Scientist: One target phenylalanine meets the binder twice over, with its ring and with its backbone. It belongs to a bacterial substrate-binding domain-containing protein, facing a 94-residue minibinder.

Target: MDGPDGTRHSAFASHVLAPIFARLQLQHPKLEVELVTETRLLNLERREADLVFRFRRFEEAHVVQKKITHIAYEAYASRDYLERRGRPDSSTGGAGHGLITMDAAFNHLADVGWLTGRLPEARITGRSNSRDVQARMCAAGGGLAVLPRQLGEAMPGLVRVDLGEPPPGRDIWVGYHRDFQRHPRLRVLLAATESALASTPGAGPRGATARRP

Starting binder: PLPAAGNGIFVTIRQLADPGPEAEAALRAFMRRFDRELGRRYVIENAEPWLDADRDPMLVVVFRLVDSDPDDDDAYRLLITGLPDLDEAIEALR

In silico complex, binder last:
Amino acid sequence: MDGPDGTRHSAFASHVLAPIFARLQLQHPKLEVELVTETRLLNLERREADLVFRFRRFEEAHVVQKKITHIAYEAYASRDYLERRGRPDSSTGGAGHGLITMDAAFNHLADVGWLTGRLPEARITGRSNSRDVQARMCAAGGGLAVLPRQLGEAMPGLVRVDLGEPPPGRDIWVGYHRDFQRHPRLRVLLAATESALASTPGAGPRGATARRP
Amino acid sequence: PLPAAGNGIFVTIRQLADPGPEAEAALRAFMRRFDRELGRRYVIENAEPWLDADRDPMLVVVFRLVDSDPDDDDAYRLLITGLPDLDEAIEALR
Repeated sequence: MDGPDGTRHSAFASHVLAPIFARLQLQHPKLEVELVTETRLLNLERREADLVFRFRRFEEAHVVQKKITHIAYEAYASRDYLERRGRPDSSTGGAGHGLITMDAAFNHLADVGWLTGRLPEARITGRSNSRDVQARMCAAGGGLAVLPRQLGEAMPGLVRVDLGEPPPGRDIWVGYHRDFQRHPRLRVLLAATESALASTPGAGPRGATARRP
Repeated sequence: PLPAAGNGIFVTIRQLADPGPEAEAALRAFMRRFDRELGRRYVIENAEPWLDADRDPMLVVVFRLVDSDPDDDDAYRLLITGLPDLDEAIEALR
């Protein structure tokens, strides 16, 4: 159910996949790699893709799929925010603090419910359906946000905020049409992804041992 | 390819230049050598030539162990090698 939240994949695409595929193109400059992350506002049904990443399993029988990684999420605030407001106090339910979260249509998503459940007396001060926008609101001192670790760690001025147990993360699934399983193009895309994710600290469950050329 | 419909991150890769008939001939010769020297252990499932940054041919070879399950995604291995490196590629797989 990622329809109304069409930009939820943008952080994974921008901070994880984009560097991988940019390096692939540098290694093979006669290749063009296209990465499309917004499908609800565009008629993409006229297009085909070699490889698809998303937060949910594929239900189509002709799709070969696997869980490629797990994206850890953390709670963040800016240093400036914490200097002004102090760290949130769970004994007061975060009274006096602001939260930056998803648009209201997604109030019952796991990470949204986790944040509001941890700080029930905090006030929602910002909403966006984009994790990148949430991160920028957070960096500007607007309040606490739950962000993918890759995004929150990369944003200058943000620090993790320990609210007890970590927020729930998300599994990423990758899929492709079974007829293309042996196509070099597909195998190269998949191998590049798996290799890069295996070398990332806290890498996902993939244990592939593809040889390097 | 999958239709680029629904939610997700959709990735497509295209080769912008044709490696040409010389590259195709080099690939066929390498595939014969691969089968001769390594065919007891490995089978090539598909292969094609690509161009590197210097416009030199590279061979992209998809292979697996002969006794592996061809429907198992994890059975597939990838070899990417330039033409000067073919001996090294074969030796690495022995």

Colleague: That is target Phe53, which touches binder Ile9 and Val11. Every structure and binding verdict here comes from computation, not measurement.

Scientist: Tell me plainly whether the binder mutation Leu51Phe helps or harms predicted binding.

Colleague: It helps, and becomes the working design. The ring keeps leucine's contact with target Lys30, while its backbone gains a hydrogen bond to target His28. Binder Ala53 also bonds to target Gln27, suggesting this edge settles more snugly.

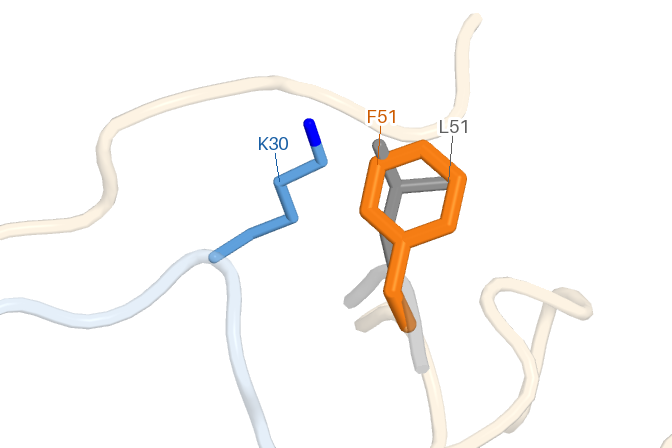
Leu51Phe beside target Lys30, with the old side chain gray, the new one orange and target residues blue. These views use one predicted model apiece and draw its polar contacts as dashes; the description keeps to bonds found in a majority of the models.

Scientist: Does modelled binding survive Phe10Arg, Trp50Gln and Arg77Leu intact?

Colleague: No, it weakens sharply, leaving no reliable pose. Binder Phe10 lay against target Ala49 and Val52, a nonpolar spot that may suit arginine poorly. Binder Trp50 also touched the target and Arg77 had no steady contact, but their effects cannot be separated.

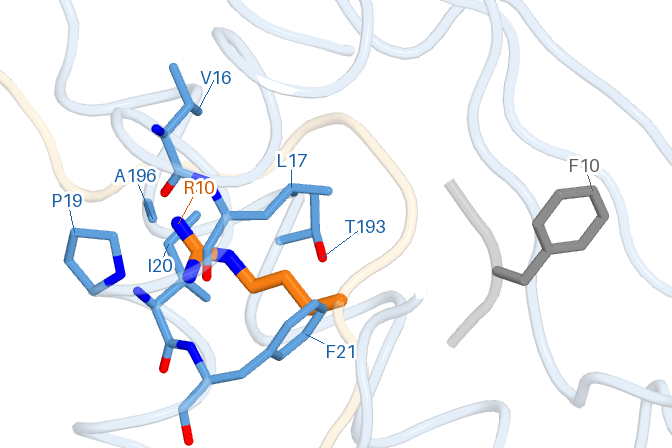
Phe10Arg overlaid on the earlier pose, with target Val16, Leu17, Ile20 and Phe21.

Scientist: Do Arg55Ile, Asp72Pro and Leu79Phe make the binder stick better?

Colleague: No, predicted binding is far worse, with no trustworthy placement. Binder Arg55 sat near target Lys30, Asp72 grazed target Gln181, and Leu79 had no steady partner. Such sparse contacts don't explain the result.

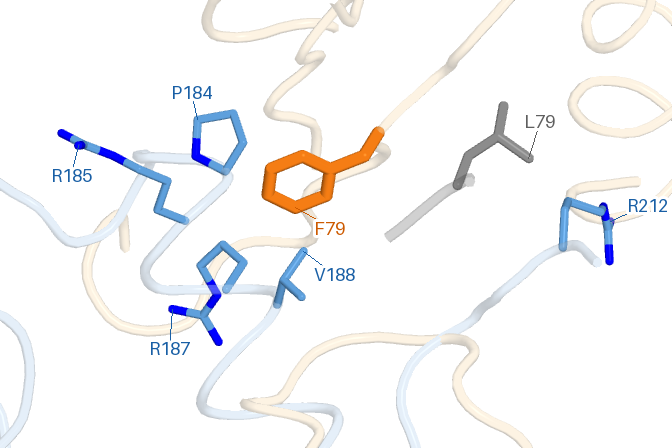
Leu79Phe overlaid on the earlier pose, with target Pro184, Arg185, Arg187 and Val188.

Scientist: Do Gly8Ala, Ile9Thr and Asp52Pro help or harm?

Colleague: They harm predicted binding, and the pose shifts. Binder Ala8 gains a backbone bond to target Glu38, and position 52 remains peripheral. Thr9 keeps its backbone bond to target Phe53 but loses packing against that residue and target His9 and Phe12. Smaller, polar threonine probably fills this hydrophobic pocket poorly.

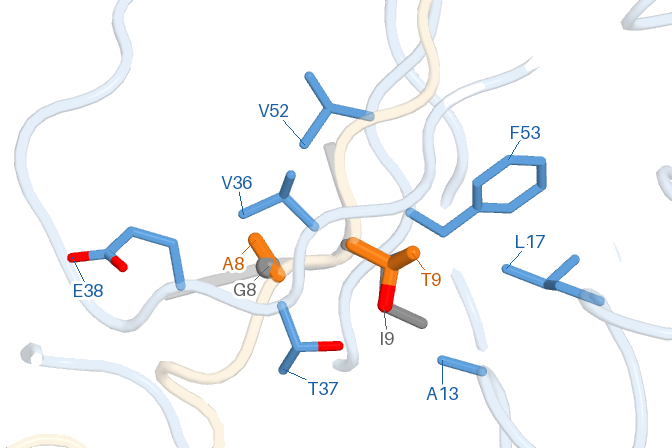
Ile9Thr and Gly8Ala, with target Ala13, Leu17, Glu38 and Phe53.

Scientist: Does binding survive Leu2Glu, Ile13Arg and Ile80Met?

Colleague: Yes, about intact in the prediction, though the working design stays. Binder position 2 loses its hold on target Ala49 and Val52. Arg13 gives up target Leu31, Val33 and Leu189, lying against the target's acidic Asp50 and basic Arg185. Binder Met80 now packs against target His28 and Val188, perhaps compensating.

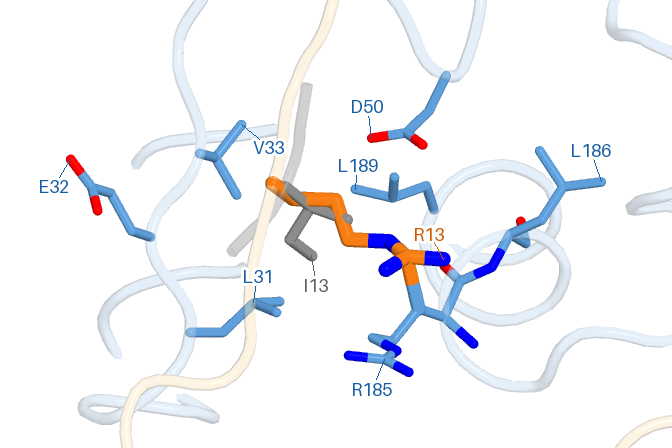
Ile13Arg, with target Leu31, Val33, Asp50, Arg185 and Leu189.

Scientist: Do Met58Glu, Asp72Glu and Leu78Gly improve the grip?

Colleague: No, the computed grip is much weaker. Binder position 58 trades packing on target His28 for a hydrogen bond, and 72 still only brushes target Gln181. Glycine removes binder Leu78's cover over target Arg187 and Val188 and may loosen its own strand, making it a plausible suspect.

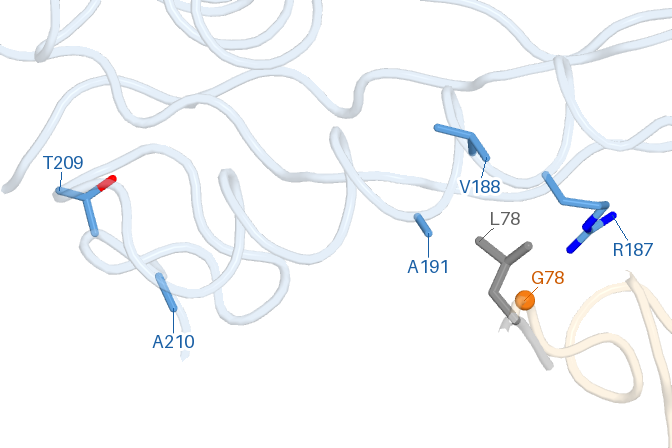
Leu78Gly, with target Arg187, Val188 and Ala191.

Scientist: Plainly, do Trp50Phe, Val60Phe and Pro70Ala help or harm?

Colleague: They harm predicted binding badly. Binder Phe50 keeps target Leu31 and Arg185 but loses target His28 and Val188. Binder Phe60 takes those over, leaving target Pro184, while position 70 stays marginal. Two neighbouring rings may fit awkwardly here, though neither is tested alone.

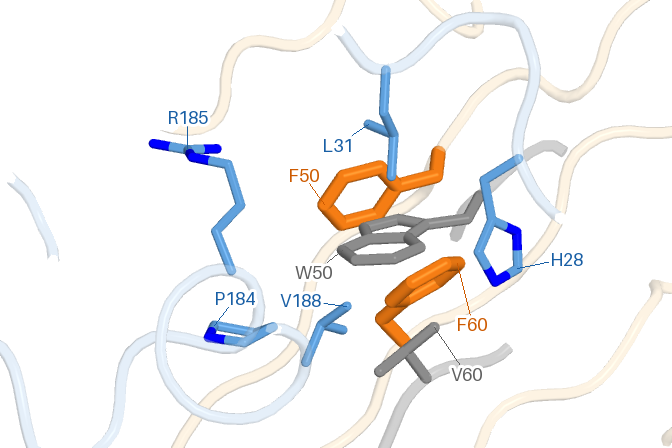
Trp50Phe and Val60Phe, with target His28, Leu31, Pro184, Arg185 and Val188.

Scientist: Does binding come through Asn46Asp, Trp50Gln and Thr81Ile intact?

Colleague: Yes, and it is predicted to improve, so all three join the working design. Binder Gln50 hydrogen-bonds to target His28 and still touches target Leu31. It leaves target Arg185, which binder Gln15 and Glu48 now contact. Binder Asp46 loses a hydrogen bond but puts negative charge beside target Arg182, and Ile81 has no steady partner. The credit belongs to the set, but Trp50Gln alone seems unlikely to explain the earlier collapse.

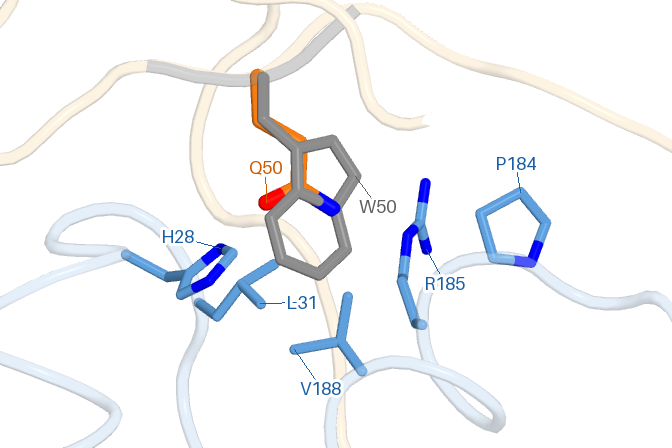
Trp50Gln, with target His28, Leu31, Pro184, Arg185 and Val188.

Scientist: Does Arg55Gly make it stick better?

Colleague: No, predicted binding stays roughly where it was, and the mutation is not kept. Glycine loses packing on target Pro29 but removes a positive charge near target Lys30. These may cancel, or both may matter little.

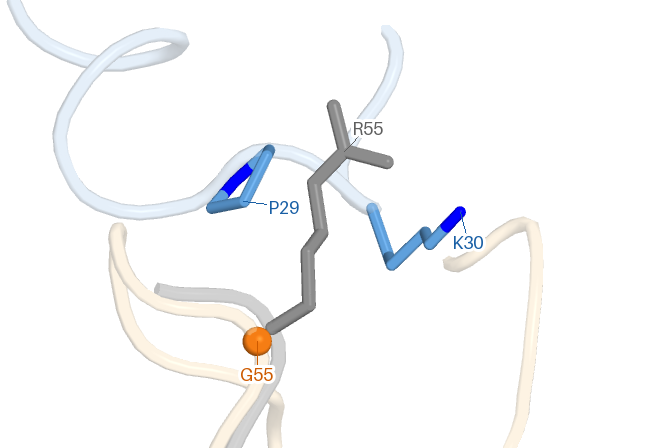
Arg55Gly, with target Pro29 and Lys30.

Scientist: Is the trial with Ile9Thr, Gln50Glu and Asp73Phe a help or a harm?

Colleague: A harm, as modelled. Binder Glu50 keeps glutamine's contacts. Binder Phe73 packs against target Val64, Tyr176 and Leu190 but forfeits salt bridges to target Lys66 and Arg187. Binder Thr9 again sheds pocket contacts, so both trials containing it fare worse, though neither isolates it.

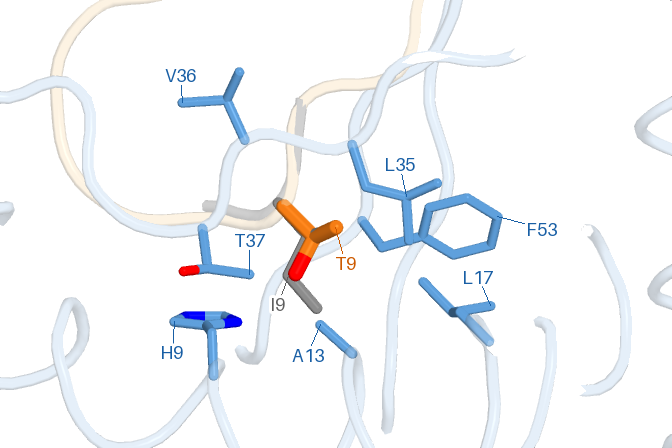
Ile9Thr, with target His9, Ala13, Leu17, Leu35 and Phe53.

Scientist: Does binding survive Glu45Arg?

Colleague: No, predicted binding falls steeply, and no convincing pose remains. Binder Glu45 formed a salt bridge with target Arg182. Reversing the charge presumably turns attraction into repulsion, and this mutation acts alone.

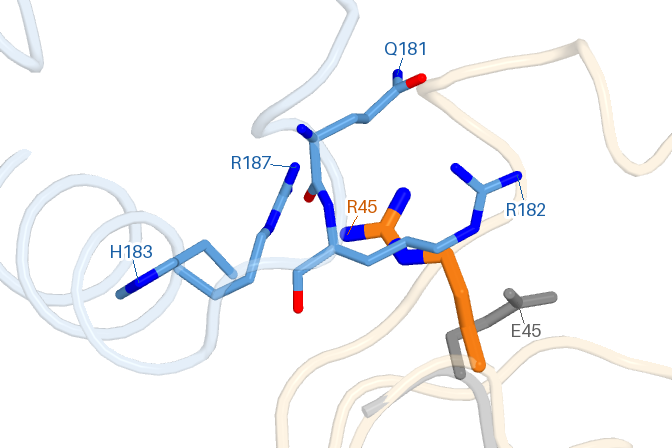
Glu45Arg overlaid on the earlier pose, with target Gln181, Arg182, His183 and Arg187.

Scientist: Does Arg14Pro tighten binding?

Colleague: No, it is expected to weaken it greatly. Binder Arg14 held target Glu32 through both a salt bridge and a backbone hydrogen bond. Proline has neither the charge nor a backbone NH, and both links disappear. Binder Leu16 also loses its backbone bond to target Lys30, suggesting the strand pairing frays.

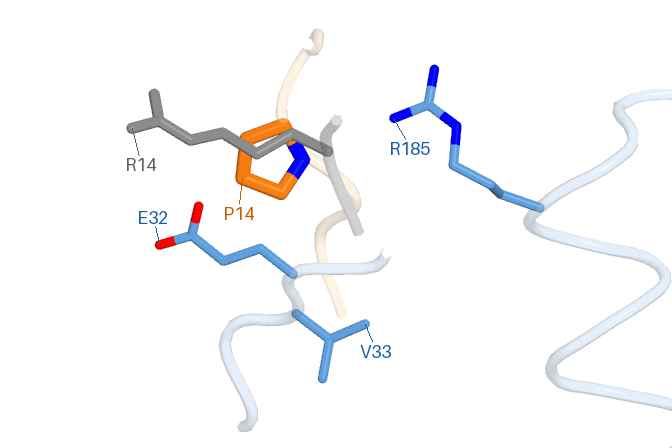
Arg14Pro, with target Glu32, Val33 and Arg185.

Scientist: Tell me whether Ala4Asp, Val11His and Thr12Tyr help or harm.

Colleague: They do severe predicted harm, leaving the binder without a dependable position. Binder Ala4 paired with target Arg47, and Thr12 with target Glu34. Binder Val11 nestled among target Phe21, Leu51, Phe53 and Leu189, where a larger, polar histidine probably fits badly, though the others could contribute.

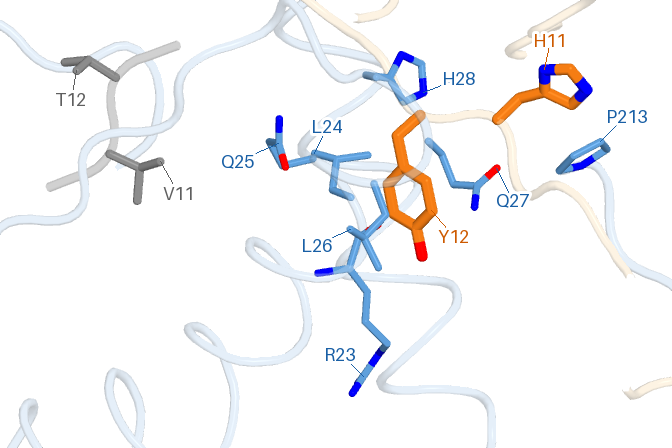
Val11His and Thr12Tyr overlaid on the earlier pose, with target Arg23, Leu24, Leu26 and His28.

Scientist: Is binding intact after Phe10Ile, Asp46Trp and Asp74Trp?

Colleague: No, it is predicted to be far weaker, with no credible pose. The binder loses its ring beside target Ala49 and Val52, plus the acids facing target Arg182 and Lys66. Bulky tryptophans cannot replace that charge pairing, but any of the three could be responsible.

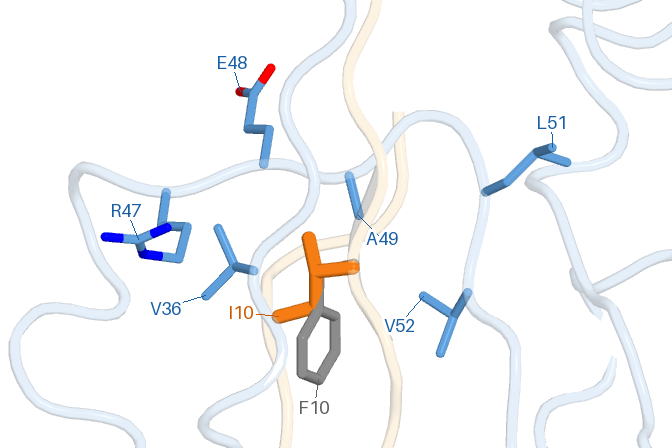
Phe10Ile, with target Val36, Ala49 and Val52.

Scientist: Does Leu16Phe make the binder stick better?

Colleague: No, computed binding is much worse. The ring retains contact with target Glu32 and the backbone bond to target Lys30, but stops packing against that lysine. Binder Arg55 also leaves target Pro29. Leucine's shape may fit better, although these small changes hardly explain so large a drop.

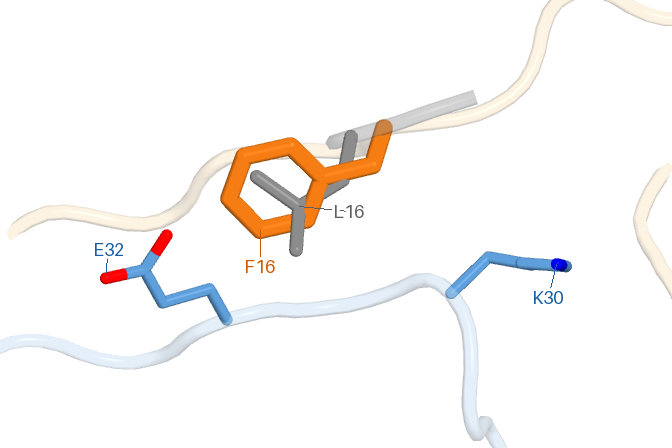
Leu16Phe, with target Lys30 and Glu32.

Scientist: Do Pro3Lys, Ala53Thr and Phe63Leu help or harm?

Colleague: They harm predicted binding greatly. Binder Lys3 gains a salt bridge to target Glu48, but binder Ala4 stops packing against target Arg47 and Glu48. Binder position 53 stays peripheral, and 63 has no steady contact either way. A rearranged tail or disturbed fold is possible, but the contacts don't settle it.

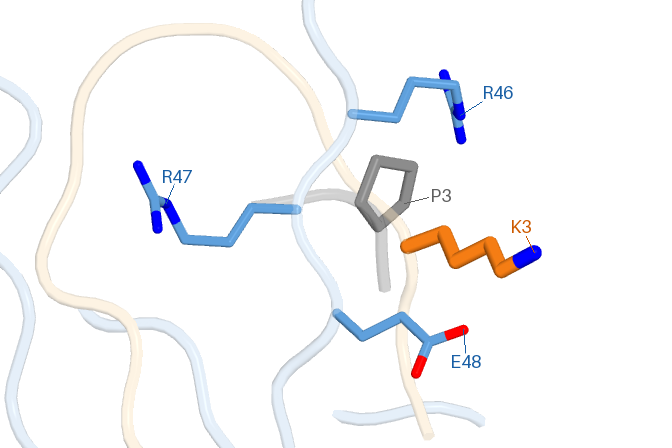
Pro3Lys, with target Arg46, Arg47 and Glu48.

Scientist: Which design comes out best overall?

Colleague: The one carrying Asn46Asp, Trp50Gln, Leu51Phe and Thr81Ile. It has a confidently modelled interface and is predicted to bind far better than the start.

Final binder: PLPAAGNGIFVTIRQLADPGPEAEAALRAFMRRFDRELGRRYVIEDAEPQFDADRDPMLVVVFRLVDSDPDDDDAYRLLIIGLPDLDEAIEALR

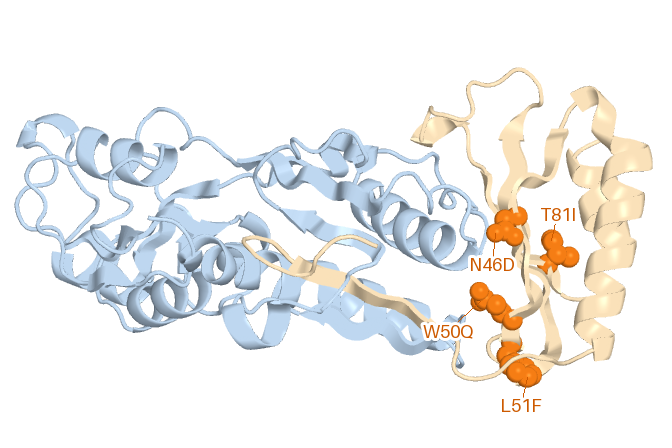
The whole final complex, with the target pale blue, the binder pale orange and side chains that differ from the start as orange spheres.

Scientist: What does this target want from a binder?

Colleague: The predictions favor a strand at binder positions 9 to 14 that pairs with the target's backbone and presents hydrophobic Ile9, Phe10 and Val11. Single mutations give the firmest guidance on the binder: an acid at 45 facing target Arg182, arginine rather than proline at 14 facing target Glu32, leucine at 16 and phenylalanine at 51. Position 55 can lose its side chain.

Combined mutations more tentatively favor binder Gln50 beside target His28, acids at 46, 73 and 74 facing the target's basic residues, and Leu78 over target Val188. The predictions argue against polar residues in the pocket around target Phe53, proline in the paired strand, positive charge opposite target Arg182, and assuming that a bigger ring always packs better.